An arginine, flanked by a leucine and a valine, sits on a loop in the binding site of our target, a CULT domain-containing protein from Gammaproteobacteria. The binder is a nanobody. All structures and outcomes here come from computation, not experiment.

Target: MDYLDKKPPSPPPDTVERWLPDLADPLTDTQAGPEVIDGEPQVRCRACLNQLTSSSELIPVEGVCQHFFTNPEGIGFDLQTYLRVPGVELGGSPTEYFSWFPGFAWQHAFCRRCHGQMGWYFSCDGEAGFFGLITDRLLLD

Starting nanobody: QVQLQESGGGLVQAGGSLRLSCAASGSPVSRYVTTWYRQAPGKQREWVATMFSNGKTSYASSVEGRFTLSRDNAKNTVYLQMNSLKPEDTAVYYCNLSTARDSYWGQGTQVTVSS

Numbering runs sequentially along each chain, without an antibody scheme. Substitutions are always in the binder, and each mutant is compared with the parent sequence, the best design so far.

## Mutant 1

Problem: Binder Asn54 and Lys56 hydrogen-bond to the target backbone at Gly103 and Pro102, while Ala100 rests against target Tyr121 and Phe131. What does N54E/K56Y/A100G do?

Solution: It comes out far behind in the prediction, with no reliable pose. Disturbing these contacts together may be too much.

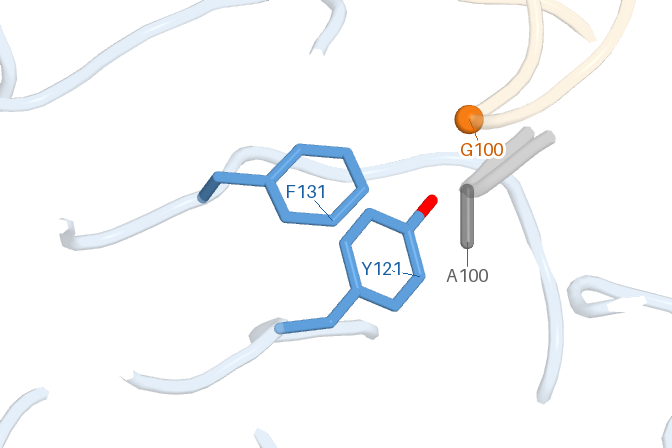
A100G near Tyr121 and Phe131, with the old side chain gray, the new one orange and target residues blue. The close-ups each come from a single predicted structure, whose polar contacts are dashed; some don't hold up in repeat predictions, and the text doesn't count them.

## Mutant 2

Problem: Binder Arg31 touches target Glu127, Arg101 sits near the like-charged target Arg112, and Ser103 meets target Arg84. How does R31L/R101Y/S103W fare?

Solution: The prediction puts it far behind. Tyr101 reaches target Leu90 and Trp103 stays against Arg84, but Leu31 only grazes target Ala128. Framework contacts with the target's Ser56 backbone and Pro34 disappear, which may outweigh the gains.

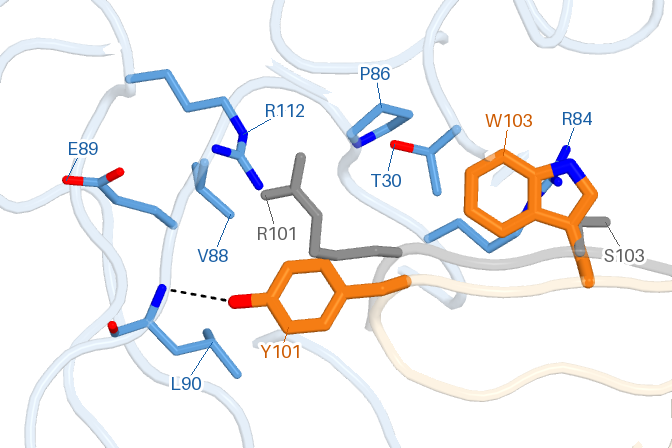
R101Y/S103W near target Arg84, Leu90 and Arg112.

## Mutant 3

Problem: What about R31S/R101W, replacing the same arginines beside target Glu127 and Arg112?

Solution: This mutant comes out ahead and becomes the parent sequence. Ser31 hydrogen-bonds to Glu127 and pairs backbones with target Ala128. Trp101 bonds through its backbone to target Arg84 and lies against Val88, Leu90 and Phe131. Trading charge repulsion for hydrophobic contact probably helps, though either substitution could drive the gain.

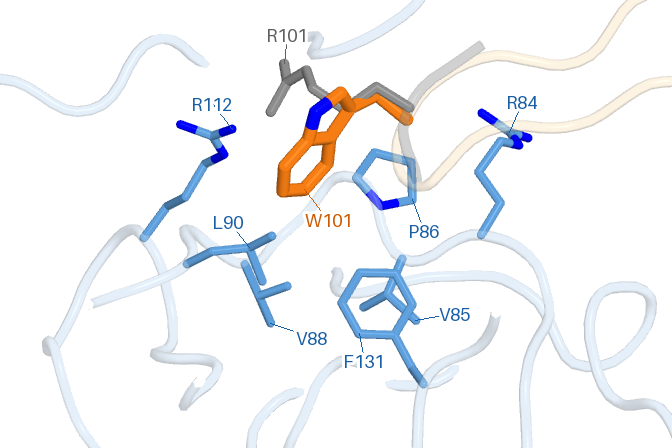
R101W among target Arg84, Val88, Leu90 and Phe131.

## Mutant 4

Problem: Binder Asn54 touches target Cys124, and Trp101 covers the patch around target Leu90. Where does N54L/W101R land?

Solution: Far behind, and the prediction finds no dependable pose. Either the lost ring or the greasier residue at 54 could be responsible.

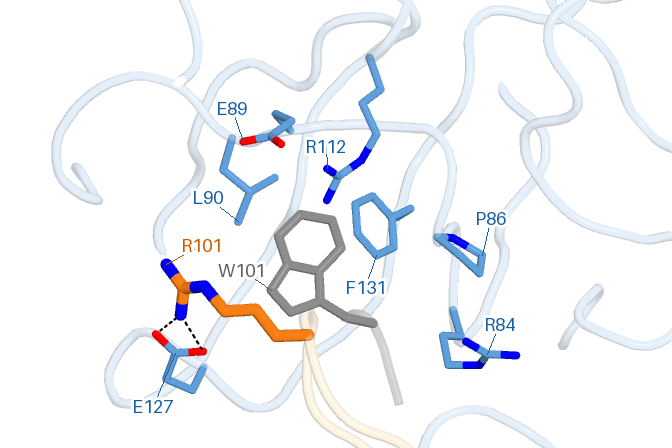
W101R near target Arg84, Leu90 and Arg112.

## Mutant 5

Problem: Binder Ser53 touches target Glu127, Ser58 brushes target Pro60 and Gly63, and Ser103 meets target Arg84. What follows from S53P/S58D/S103D?

Solution: It comes out ahead, and all three substitutions carry forward. Pro53 nestles against target Cys124, Glu127 and Ala128. Asp58 touches target Val61 and hydrogen-bonds to the Glu62 and Gly63 backbone, a natural role for a short carboxylate. Asp103 forms a salt bridge with Arg84, despite the nearby target Glu57. Any of these could contribute.

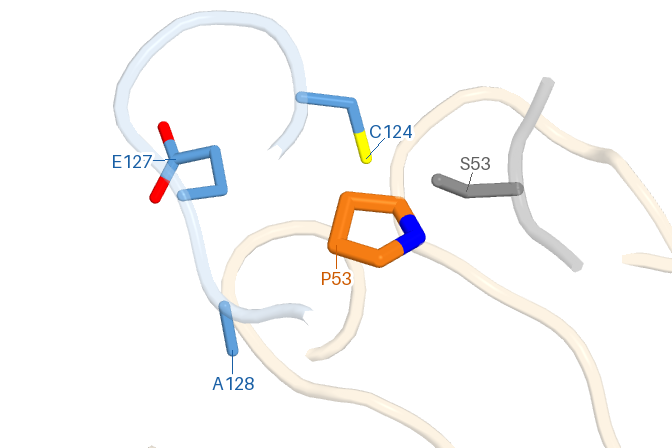
S53P beside target Cys124, Glu127 and Ala128.

## Mutant 6

Problem: Binder Pro53 and Asn54 share target Cys124, and Asp58 holds the target's Glu62 loop. What is the effect of P53E/N54F/D58Y?

Solution: The mutant falls far behind, without a credible pose. Each new side chain is larger, so crowding in CDR2 is plausible.

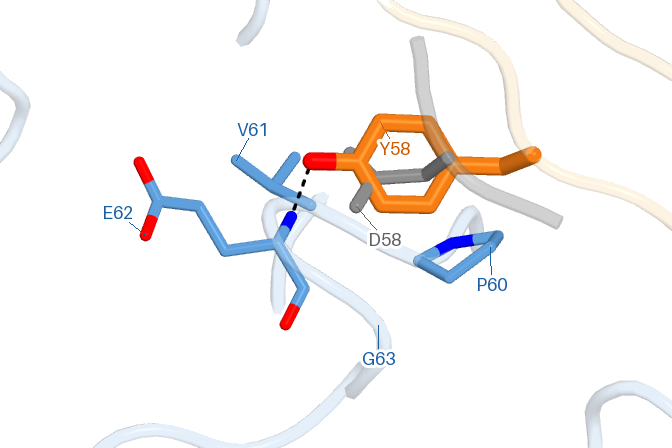
D58Y beside target Val61, Glu62 and Gly63.

## Mutant 7

Problem: Binder Ala100 contacts target Val85, Tyr121 and Phe131, while Trp101 now lies on target Pro86 and Leu90. How does A100V/W101R compare?

Solution: It comes out about level, so the parent sequence stays. The pose shifts: Val100 pairs backbones with target Glu127, and Arg101 forms a salt bridge with it, perhaps offsetting Ser31's lost hydrogen bonds. W101R can evidently be accommodated, which casts suspicion on N54L in mutant 4.

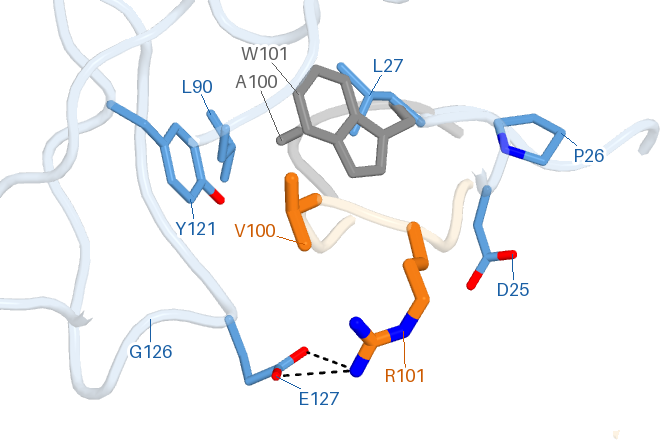
A100V/W101R near target Leu90, Tyr121 and Glu127.

## Mutant 8

Problem: Binder Tyr32 and Thr99 skim target Ala128, and Pro53 sits against it. What happens with Y32M/P53I/T99Q?

Solution: This one lands far behind in the prediction. Met32 and Gln99 remain marginal, Ile53 loses Ala128, and the binder shifts, breaking Ser31's bonds to target Glu127 and Ala128. Branched isoleucine may fit this corner poorly.

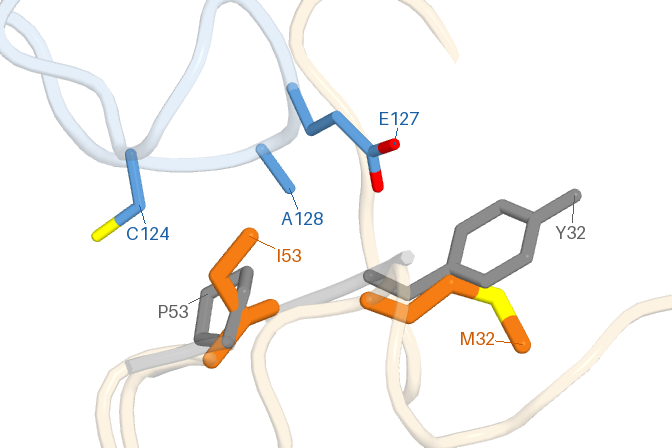
P53I/Y32M near target Cys124, Glu127 and Ala128.

## Mutant 9

Problem: Binder Ser31 bonds to target Glu127, Tyr32 grazes target Ala128, and Asp58 bonds to the target's Glu62 loop. How does S31D/Y32R/D58R do?

Solution: It trails far behind, and no trustworthy pose emerges. Asp31 might repel Glu127, and arginine cannot accept backbone hydrogen bonds as Asp58's side chain can.

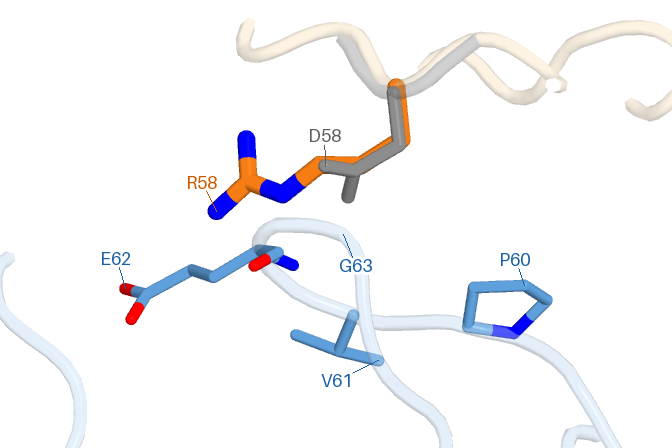
D58R, laid onto the parent's pose, beside target Val61, Glu62 and Gly63.

## Mutant 10

Problem: Binder Asp58 bonds to target Glu62 and Gly63, Ser98 touches target Leu83, and Asp102 skims target Arg84. What does D58N/S98T/D102F bring?

Solution: The prediction places it far behind. Thr98 adds Arg84 and Phe102 reaches target residues Leu23 to Pro26, but Asn58 keeps only its Glu62 bond. Framework contacts with target Glu35 and Ser56 also thin out, and together these losses may outweigh the new packing.

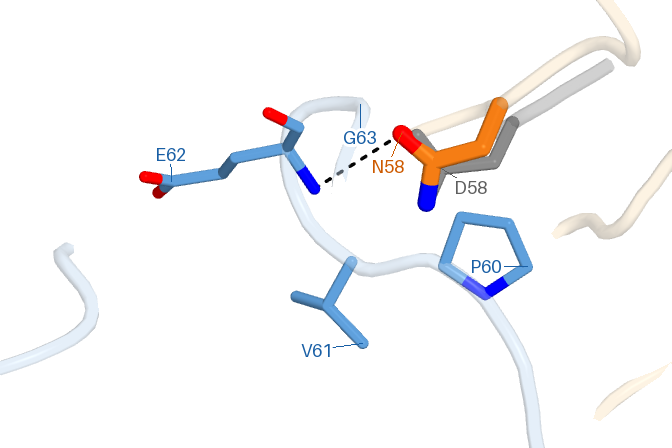
D58N beside target Val61, Glu62 and Gly63.

## Mutant 11

Problem: Binder Asn54 contacts target Gly103 and Cys124, while Thr99 lightly touches target Arg84 and Ala128, among others. What comes of N54G/T99D?

Solution: The two designs come out roughly even, and the parent sequence is kept. Gly54 loses the Gly103 bond, Asp99 stays peripheral, and binder Lys56 gains target Phe104. Asparagine thus seems dispensable at 54, and the trouble with Glu, Leu and Phe there may have been fit.

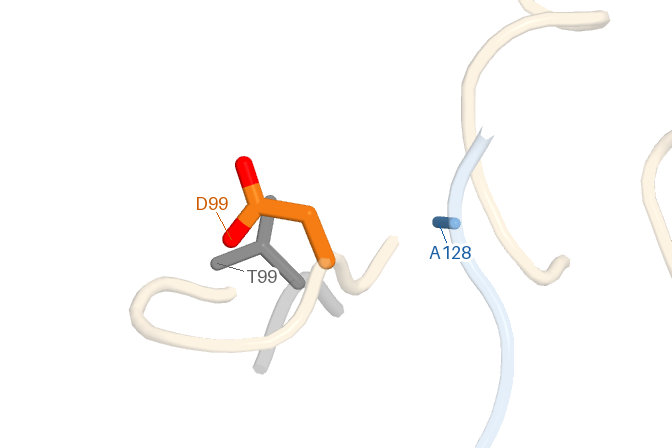
T99D near target Ala128.

## Mutant 12

Problem: Binder Asp58 grips the target backbone at Glu62 and Gly63, and Ser98 meets target Leu83. Where does D58Y/S98I finish?

Solution: Far behind the parent sequence in the prediction. Tyr58 bonds to Glu62 but loses Gly63, and Ile98 touches target Leu83 and Arg84. The added bulk may explain a shifted pose that separates binder Val33 from Leu83 and breaks Ser31's pairing with target Ala128.

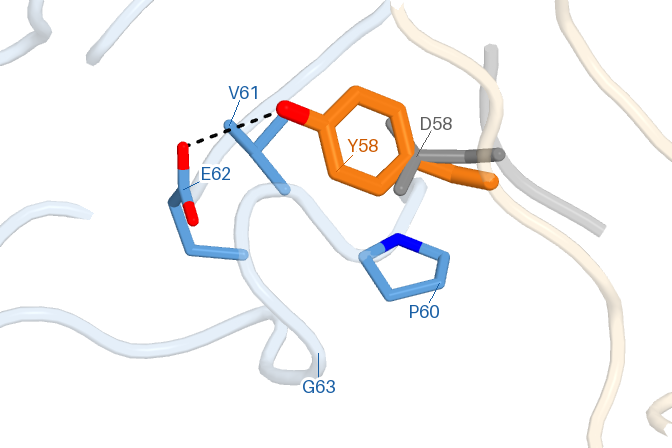
D58Y near target Pro60, Val61, Glu62 and Gly63.

## Mutant 13

Problem: Binder Pro53 contacts target Cys124, Glu127 and Ala128, and Trp101 covers target Pro86 and Leu90. What about P53M/W101Q?

Solution: It comes out behind. Met53 keeps proline's partners, while Gln101 gives up Leu90 and bonds to the target's Val88 backbone. Ser31 again loses its hydrogen bonds, which may account for part of the drop.

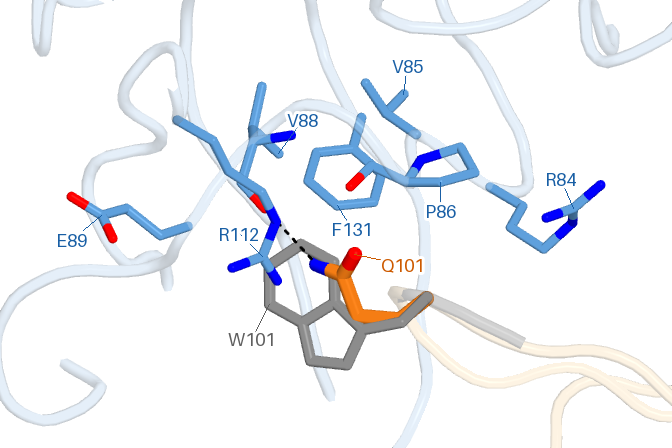
W101Q near target Arg84, Pro86 and Val88.

## Mutant 14

Problem: Binder Ser31 bonds to target Glu127, Val33 sits against target Leu83, Ala128 and Gly129, and Lys56 bonds to target Pro102. How does S31L/V33G/K56R fare?

Solution: Lacking a convincing pose, it ends up far behind. Leucine has no hydroxyl and glycine has no side chain to pack, so CDR1 plausibly loses its hold.

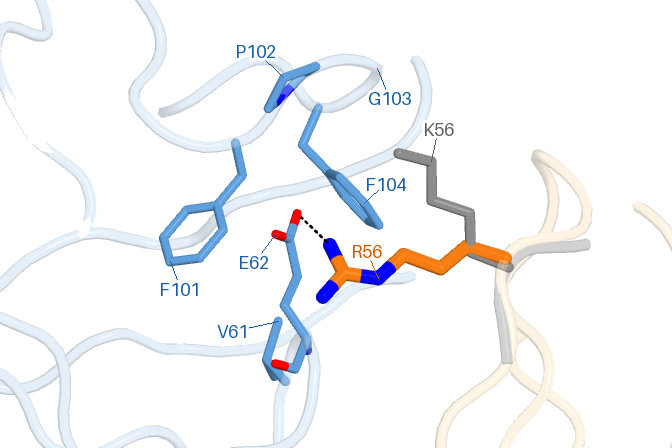
K56R near target Pro102, Gly103 and Phe104.

## Mutant 15

Problem: Binder Asp58 bonds to the target's Glu62 loop, while Asn96 grazes and Ser98 touches target Leu83. What does D58E/N96E/S98W do?

Solution: It comes out far behind, with no reliable pose. Glutamate may overreach at 58, or the added charge and bulk may not suit Leu83.

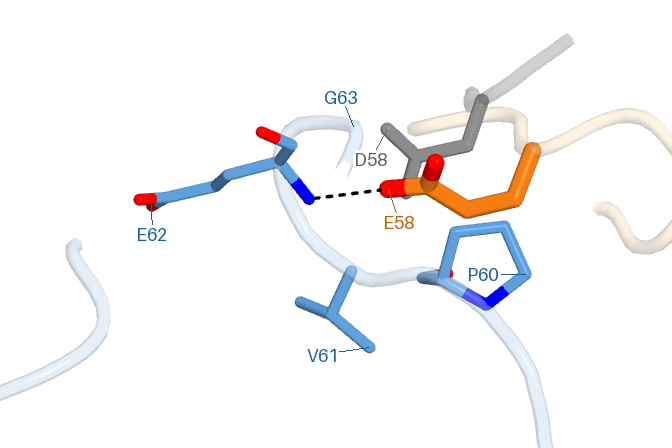
D58E beside target Val61, Glu62 and Gly63.

## What the target wants

The best design is mutant 5, which carries R31S/S53P/S58D/R101W/S103D and comes out far ahead of the start in the prediction.

Final nanobody: QVQLQESGGGLVQAGGSLRLSCAASGSPVSSYVTTWYRQAPGKQREWVATMFPNGKTDYASSVEGRFTLSRDNAKNTVYLQMNSLKPEDTAVYYCNLSTAWDDYWGQGTQVTVSS

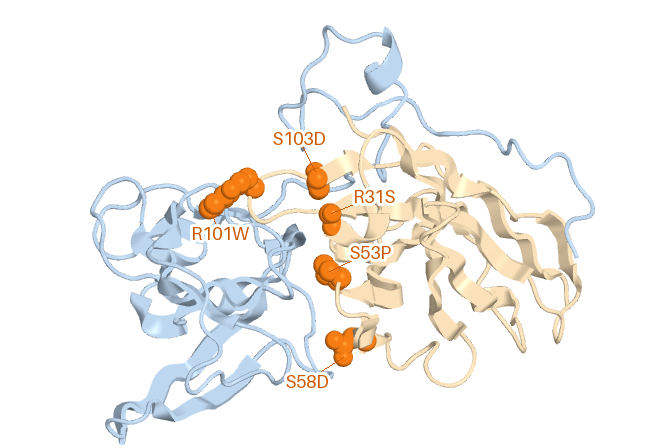
The final complex, target pale blue and binder pale orange, with side chains that differ from the start as orange spheres.

The predictions favor a small hydrogen-bonding serine at binder position 31 and a compact proline at 53, both facing target Glu127 and Ala128. They favor aspartate at 58 for the target's Glu62 and Gly63 backbone, and aspartate at 103 for target Arg84. Tryptophan at 101 suits target Pro86 and Leu90, although arginine holds level alongside Val100 in a shifted pose.

The modelled interface also rests on binder Val33 against target Leu83, Phe52 against target Phe104 and Phe130, and Ala100 against target Tyr121 and Phe131. Framework residues Gln39, Arg45, Tyr94 and Trp105 surround target Pro34.

The predictions disfavor larger side chains at binder positions 53, 54 and 98, and every tested replacement of Asp58. Since these substitutions all came in combinations, each preference is an inference.